# Nanobody edits on a DUF3471 domain: what each change does at the interface

The nanobody covers a largely greasy patch of its target, a DUF3471 domain-containing protein from the Terrabacteria group. Strands and neighbouring loops build this patch together. Methionines, isoleucine, valine and leucine give it a hydrophobic character, while a few polar side chains and stretches of open backbone offer hydrogen-bonding partners.

Target sequence: MVRRPTNRLPEYVGNYKAHAGIGMTVEVEEGKLMLTMNKAKIPLRSVEEDGFALNVGGNENVLRFTRDSQGNLNRINLGGMMPLIKEIAV

Starting nanobody sequence: QVQLQESGGGLVQAGGSLRLSCTTSGLTFRISVISWFRQAPGEEREFVGAIIPRLGLTDYADSVKGRFTISRDNAKNTFYLQMNSLKTEDTAVYYCAAYLADDDDPDGYPEYWGQGTQVTVSS

Co-folded model of the target and the binder:
Amino acid sequence: MVRRPTNRLPEYVGNYKAHAGIGMTVEVEEGKLMLTMNKAKIPLRSVEEDGFALNVGGNENVLRFTRDSQGNLNRINLGGMMPLIKEIAV
Amino acid sequence: QVQLQESGGGLVQAGGSLRLSCTTSGLTFRISVISWFRQAPGEEREFVGAIIPRLGLTDYADSVKGRFTISRDNAKNTFYLQMNSLKTEDTAVYYCAAYLADDDDPDGYPEYWGQGTQVTVSS
Repeated sequence: MVRRPTNRLPEYVGNYKAHAGIGMTVEVEEGKLMLTMNKAKIPLRSVEEDGFALNVGGNENVLRFTRDSQGNLNRINLGGMMPLIKEIAV
Repeated sequence: QVQLQESGGGLVQAGGSLRLSCTTSGLTFRISVISWFRQAPGEEREFVGAIIPRLGLTDYADSVKGRFTISRDNAKNTFYLQMNSLKTEDTAVYYCAAYLADDDDPDGYPEYWGQGTQVTVSS
């Protein structure tokens, strides 16, 4: 497991949406990243740069955030799933 | 490569329940997301809910949260939409649709669609 400064966790916070209306929210709660989908909250466990493991019902997967050419986080990728695009704050 | 078939639609009284099925066939291991949409007469298709089969995570439109539940058969060929506390405004043709794992069109619609099944909720 990769250790990182907790002050970088806010970089990942946001609403991420696929075109078909599927969405996820990433928040910080008590120093941990939490993934929310339909009110289910799942803790994200850091495993690599911009990569987090999650376990749902005994199924473990890796969620990876990607960055644009300017280094800004703009997408989530879940192991070959279609990407979810970070919504721009109003 | 992937075929989807809805079933279980019909006429139901308001307050009632109905379970729709989406049976998948073909290269089903490629399915990344199963989504349910609906279309009322004169309306555009509306997102209802989705499941990410590998994770078991679900999402729902606000209009159906708490009333509709998506689940999966243990045999993993069938996905269900359980509809409870039905209202007349739930009347629509319901579709299941699939995104595939190696689809790299992030702005596209689901690539595979069923034919639809009619749900009619009477008062």

Everything below about structure and binding is computed, not measured in an experiment.

In the starting model, CDR2 spans much of the patch. Binder L57 sits against target M37, I42 and V56, and binder L55 against N61 and L78. Binder R54 also meets N61 and hydrogen-bonds to the backbone of G79, while D59 does the same to the backbone of G23. From CDR1, V33 contacts I22 and M82. From CDR3, Y99 contacts A20 and M82, and Y109 contacts H19.

## L to F at position 57

Putting F at CDR2 position 57 leaves predicted binding essentially unchanged, so the template stays as it is. L57 touches target M37, I42 and V56; F57 keeps M37, adds N38 and loses the other two. Elsewhere, Y99 gains H19, while F47 loses G21 and I52 loses M37. One greasy side chain replaces another, which probably explains why so little changes overall.

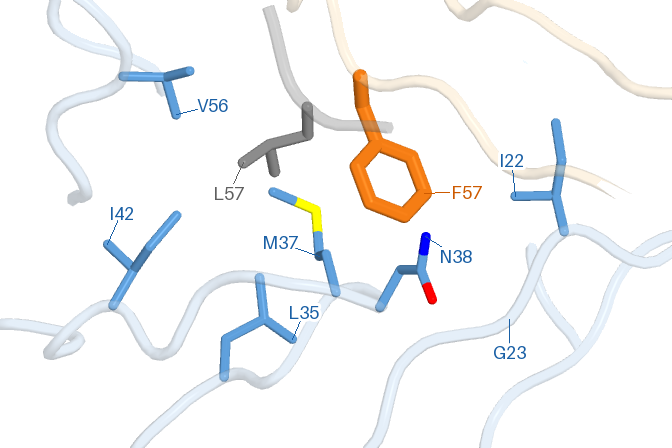
L to F at position 57, with the old side chain gray, the new one orange and target residues, including M37, N38, I42 and V56, blue. These views use one predicted model apiece and draw its polar contacts as dashes; a bond that most other predictions lack is treated as absent in the text.

## R to F at 54, L to F at 57, A to L at 101, Y to W at 109

This design combines four edits in CDR2 and CDR3, and its predicted binding is reduced. In the template, R54 contacts N61 and hydrogen-bonds to the backbone of G79, Y109 rests on H19, and A101 only grazes G80 and M81. The new model is too uncertain to show what replaces these contacts. Phenylalanine cannot supply arginine's charge or hydrogen bonds, a likely cost, but the four edits can't be separated. The template is kept.

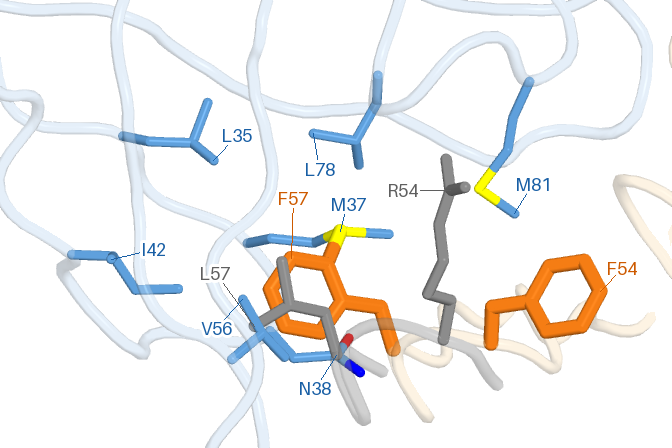
R to F at position 54 and L to F at position 57, near target M37, N38, V56 and L78.

## S to N at 35, T to Y at 58, D to Q at 59, D to N at 107

The predicted effect of this set is negative, and none of it is carried forward. D59 starts with a side-chain hydrogen bond to the backbone of G23. D107 uses its own backbone to reach H19, while S35 and T58 have only marginal contacts. No reliable new contacts can be read from the model. Two of the edits remove a negative charge, which may matter, though the design doesn't show which edit does the harm.

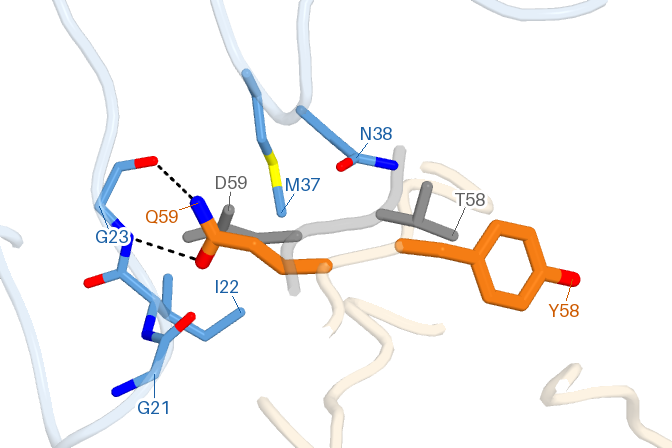
T to Y at position 58 and D to Q at position 59, near target I22, G23, M37 and N38.

## L to S at position 55

With serine at CDR2 position 55, predicted binding is reduced and the template stands. This is a single edit, so the loss belongs to it. L55 packs against N61 and L78; where S55 settles is unclear in the model. Serine is smaller and more polar than leucine, so it probably gives L78 a poorer hydrophobic partner.

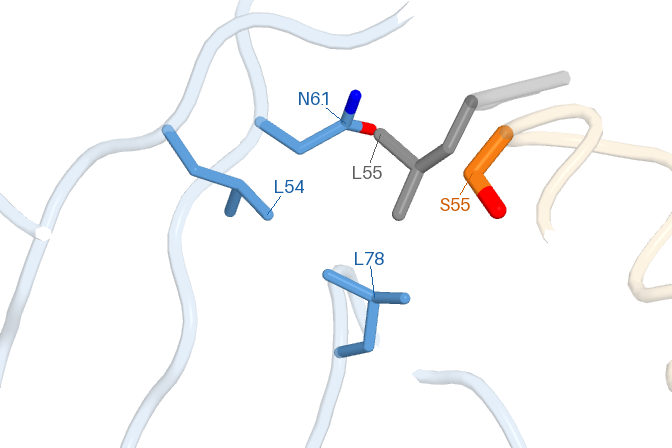
L to S at position 55, near target L54, N61 and L78.

## S to E at 32, L to Y at 55

This pair also lowers predicted binding, and the template does not move. S32, in CDR1, contacts M81, while L55 again covers N61 and L78. The replacement contacts can't be assigned with confidence. Glutamate brings a negative charge to a spot beside a methionine, which is a plausible problem, but tyrosine at 55 may be equally to blame.

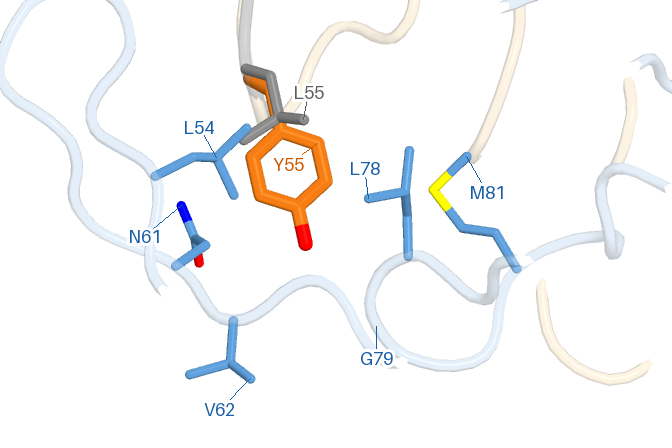
L to Y at position 55, near target N61, L78, G79 and M81.

## L to D at position 55

Aspartate at position 55 is another single edit with a negative predicted effect, so L55 remains in the template. The leucine's contacts with N61 and L78 are the ones at stake, and the model gives no dependable picture of what D55 does instead. A charged side chain is likely a poor match for L78, in keeping with the result for serine here.

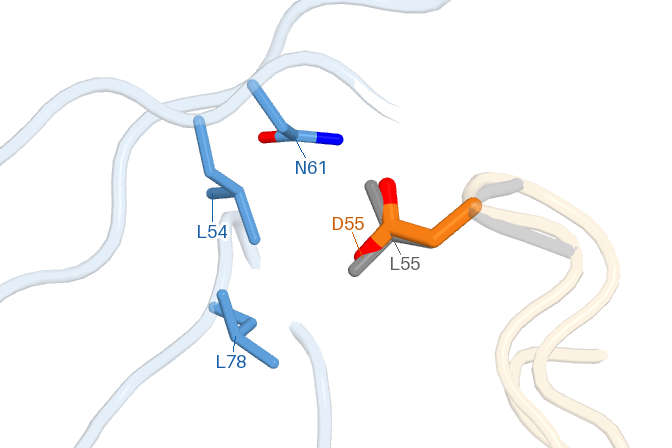
L to D at position 55, laid onto the earlier design's pose, near target L54, N61 and L78.

## F to S at 29, P to L at 53

Here predicted binding is improved, and both edits enter the template. Neither position has a steady target contact before or after: F29 lies in CDR1 and P53 in CDR2. The visible change is next door, where R54 gains a hydrogen bond to N61. That bond may contribute, but the contacts don't reveal how either edit brings it about, or which one matters.

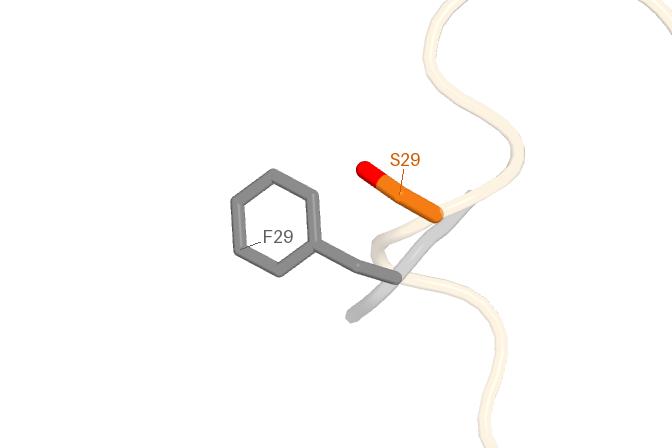
F to S at position 29, where no target residue is close enough to be drawn.

## I to A at 52, L to I at 53, D to E at 103, P to Y at 110

Predicted binding is improved again, and all four edits are carried forward. In CDR2, I52 touches I22, M37 and M81, whereas A52 keeps only M81. Position 53 still has no steady contact, nor does 110, and E103 gives up the slight contacts D103 had with M81, M82 and P83.

Other residues shift. S32 now hydrogen-bonds to the backbone of M81 and S35 to that of A20, while V33 adds A20. In exchange, F37 loses A20, F47 loses I22 and L55 loses N61. The new hydrogen bonds may outweigh the lost greasy contacts, but no single edit can claim the gain.

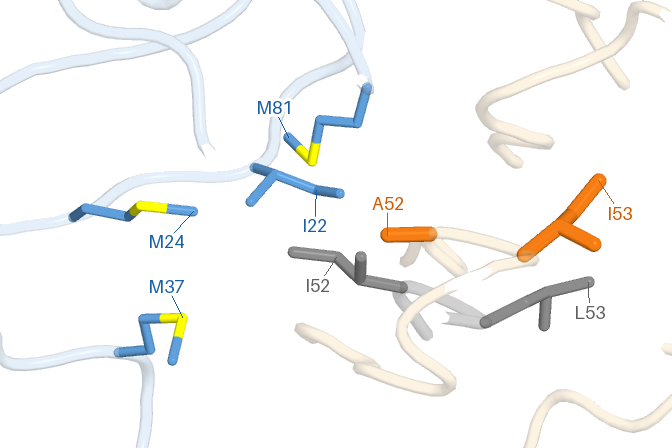
I to A at position 52 and L to I at position 53, near target I22, M24, M37 and M81.

## R to F at 54, L to F at 55, D to N at 59, G to L at 108

This combination sharply reduces predicted binding, and the template is retained. R54 loses its hydrogen bonds to N61 and the G79 backbone, with F54 merely brushing G79. F55 actually gains V56 and N61 while keeping L78 and M81. N59 swaps D59's bond to the G23 backbone for one to G21 and drops I22, and L108 has no steady contact.

T58 gains a hydrogen bond to N38, but S32 loses its bond to M81 and V33 loses M82. The lost polar contacts probably cost more than the extra hydrophobic ones return.

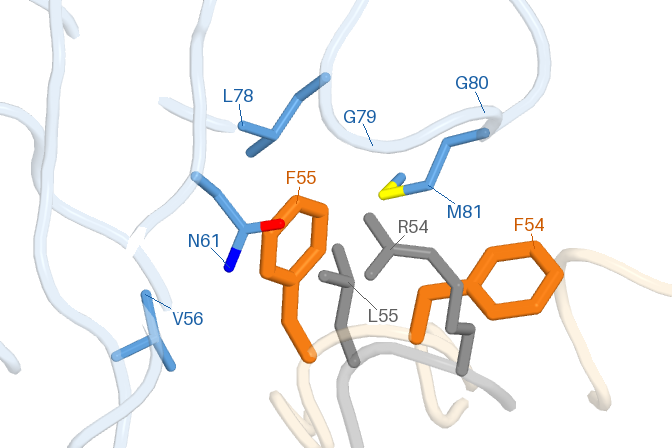
R to F at position 54 and L to F at position 55, near target V56, N61, L78, G79 and M81.

## L to N at 57, G to A at 108

Predicted binding is reduced with this pair, so neither edit is kept. L57 contacts M37 and V56 in the current template; N57 retains only M37. A108 grazes P83 just as G108 did. Y109 picks up P83, while R54 no longer packs against G79. Asparagine is polar and probably suits this hydrophobic spot less well, although the second edit leaves some doubt.

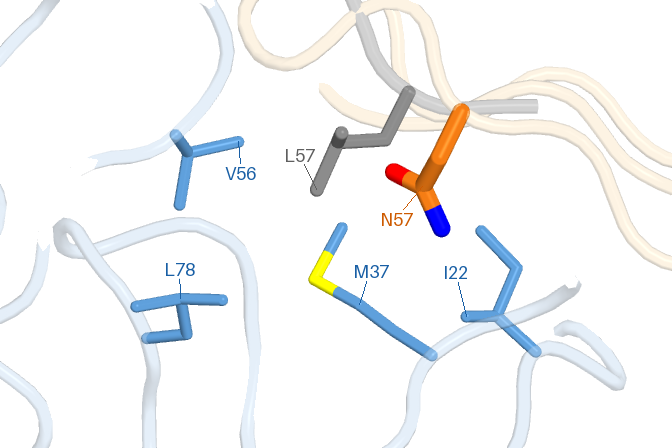
L to N at position 57, near target I22, M37, V56 and L78.

## Y to L at 99, D to I at 107

For these two CDR3 edits the predicted effect is strongly negative, and the template stays put. Y99 packs against A20 and M82, and D107 now forms a salt bridge with R75. The new side chains can't be placed reliably. Isoleucine has no charge to pair with arginine, a likely part of the loss, but the change at Y99 is tested alongside it.

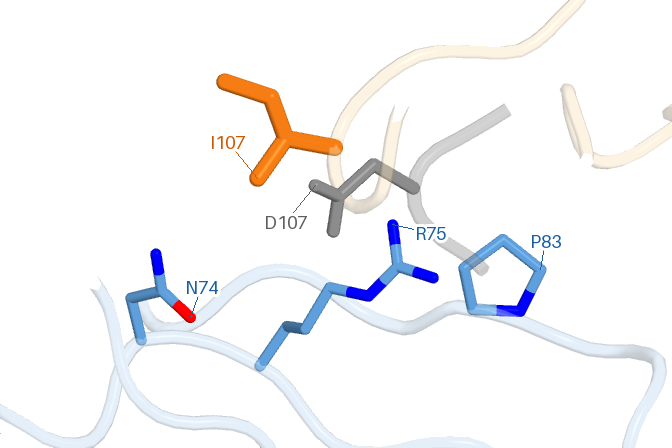
D to I at position 107, near target N74, R75 and P83.

## Y to T at position 110

Threonine at position 110 improves predicted binding, and this single edit joins the template. Neither Y110 nor T110 has a steady target contact. The one recorded gain is at its neighbour Y109, which now also packs on P83. That may help, but the contacts don't fully explain the improvement.

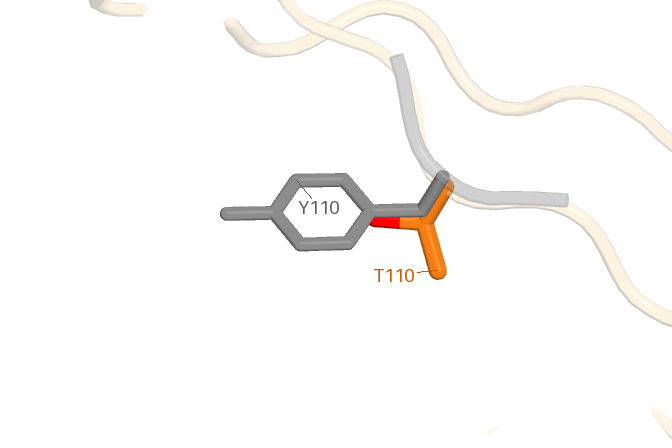
Y to T at position 110, where no target residue is close enough to be drawn.

## A to S at 50, R to G at 54, D to E at 59, D to G at 107

Predicted binding falls heavily with this set, and the template is unchanged. Its residues cover a lot of ground: A50 packs on I22, R54 bonds to N61 and the G79 backbone, D59 bonds to the G23 backbone, and D107 pairs with R75. No replacement contacts are clear. Glycine has no side chain with which to replace R54 or D107, a probable source of loss, though the shares can't be divided.

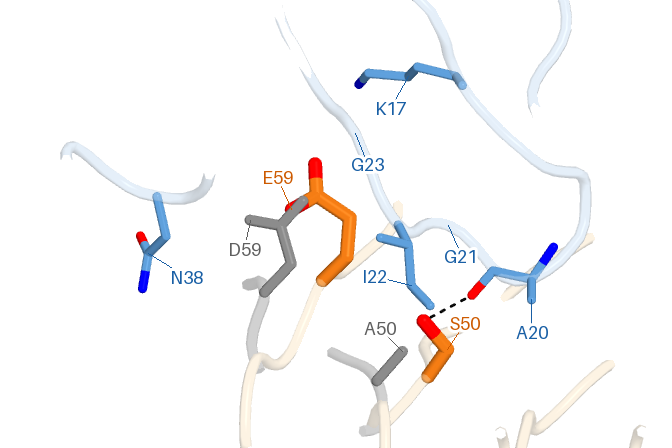
A to S at position 50 and D to E at position 59, near target A20, G21, I22 and G23.

## R to I at position 54

Isoleucine at position 54 gives reduced predicted binding, and R54 stays. Being a lone edit, it isolates the arginine's role. R54's hydrogen bonds to N61 and the G79 backbone disappear, and I54 packs on G80 instead. L57 gains A40 and A101 gains M81, but S32 loses its bond to M81, V33 loses M82 and L55 loses M81. An aliphatic side chain cannot make arginine's hydrogen bonds, which likely accounts for much of the drop.

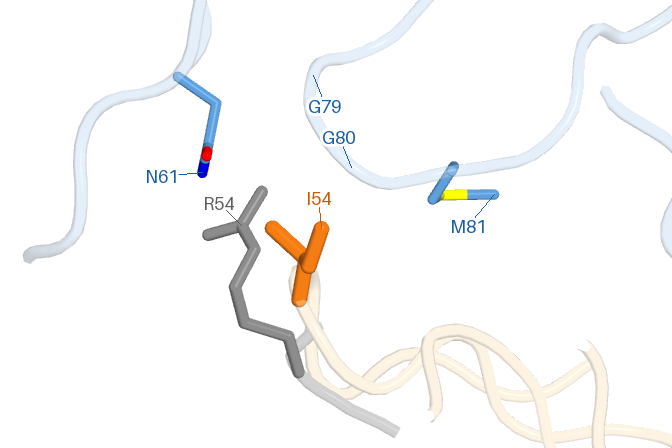
R to I at position 54, near target N61, G79, G80 and M81.

## S to D at 35, A to G at 52, P to K at 106, Y to T at 109

The predicted effect is strongly negative, and nothing here is carried forward. S35 hydrogen-bonds to the backbone of A20, A52 packs on M81, P106 reaches N77 through its own backbone, and Y109 covers H19, M82 and P83. What follows the edits is not clear from the model. Threonine is much smaller than tyrosine and lacks its ring, so lost coverage at 109 is a reasonable suspect among four.

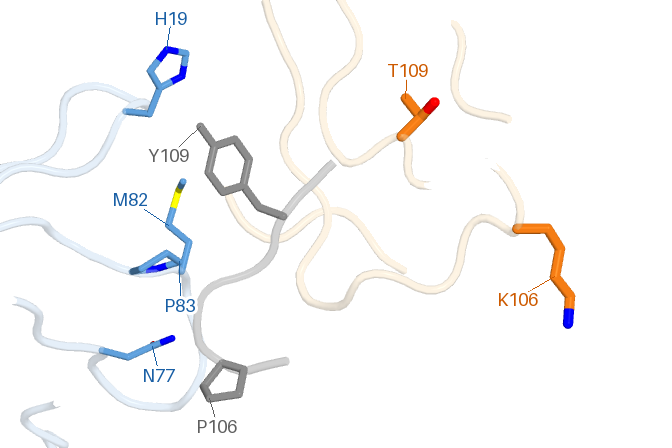
P to K at position 106 and Y to T at position 109, laid onto the earlier design's pose, near target H19, N77, M82 and P83.

## S to L at 35, A to V at 52

This pair greatly reduces predicted binding, leaving the template in place. L35 packs on I22 but gives up S35's hydrogen bond to the A20 backbone. V52 keeps M81 and adds M37. L57 also gains I42 and A101 gains G80, yet S32 loses its bond to M81 and V33 loses both A20 and M82. The added greasy contacts probably don't repay the lost hydrogen bonds, and the two edits can't be told apart.

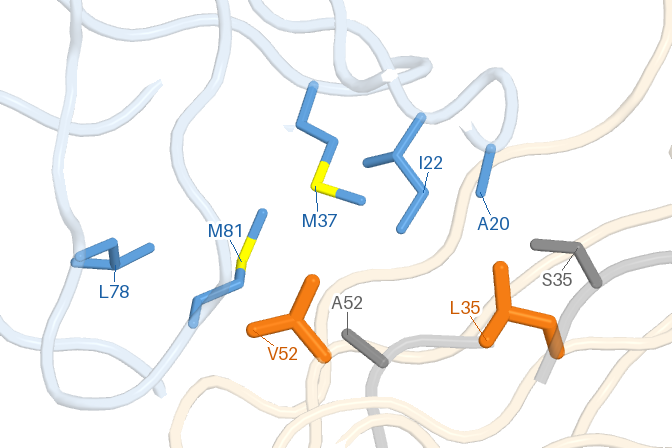
S to L at position 35 and A to V at position 52, near target A20, I22, M37 and M81.

## A to L at 50, R to D at 54, Y to F at 99, D to T at 107

Predicted binding is again strongly reduced, and the template holds. A50 contacts I22, R54 bonds to N61 and the G79 backbone, Y99 packs on A20 and M82, and D107 pairs with R75. The altered contacts can't be resolved. R54 to D reverses a charge and D107 to T removes one, so lost polar pairing is a likely factor; the milder Y99 to F change can't be judged here.

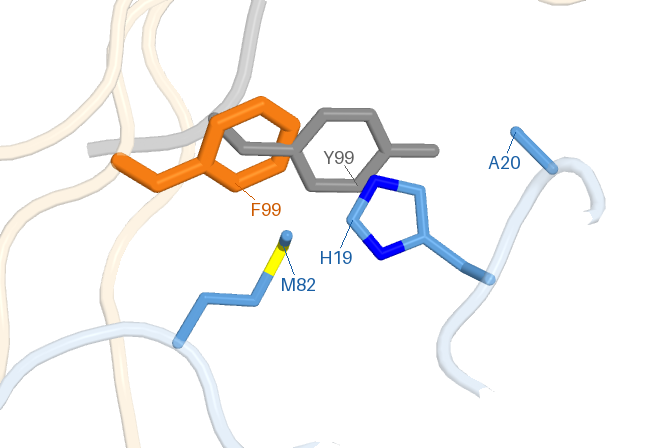
Y to F at position 99, near target H19, A20 and M82.

## The overall best design

The best design is the template after Y to T at 110. Relative to the start it carries S29, A52, I53, E103 and T110, and its predicted binding is far better. Confidence in its modelled interface is moderate.

Final nanobody sequence: QVQLQESGGGLVQAGGSLRLSCTTSGLTSRISVISWFRQAPGEEREFVGAIAIRLGLTDYADSVKGRFTISRDNAKNTFYLQMNSLKTEDTAVYYCAAYLADEDDPDGYTEYWGQGTQVTVSS

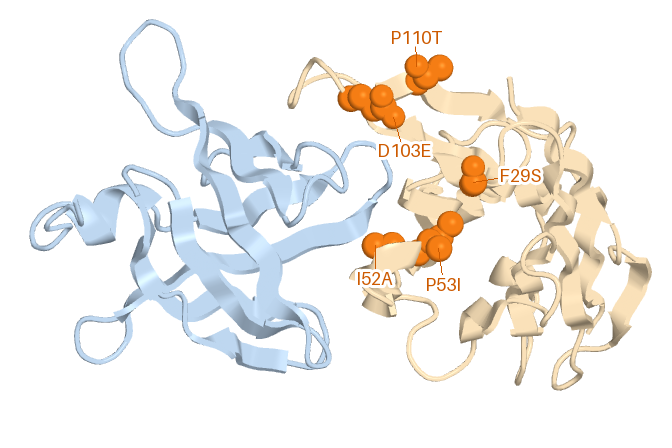
The whole final complex, with the target pale blue, the binder pale orange and the side chains that differ from the start shown as orange spheres.

## What this target wants from a binder

The predictions favor a greasy CDR2 centre flanked by specific polar contacts. Position 55 has the clearest hydrophobic demand: keep leucine against L78 and M81, and avoid serine or aspartate, both of which lose as single edits. Aromatic replacements there also sit in losing designs, but only alongside other edits. Position 57 tolerates leucine or phenylalanine near M37, while asparagine looks doubtful.

Position 54 favors arginine, for N61 and the G79 backbone. Isoleucine alone lowers predicted binding, and designs with phenylalanine, glycine or aspartate there also lose. Aspartate at 59, facing the G23 backbone, and at 107, facing R75, looks worth keeping, since every design that replaces either one does worse. Those edits always come in groups, so the case is suggestive.

The same caution applies to serine at 35, alanine at 50 and tyrosine at 99 and 109. At position 52, alanine belongs to an improved design, while glycine and valine appear in much weaker ones, so a small but not minimal side chain seems the safer choice. Finally, position 110 shows that a residue without steady target contact can still matter: threonine is predicted to beat tyrosine there. The broad warning is against trading CDR2's hydrogen bonds for extra hydrophobic contact.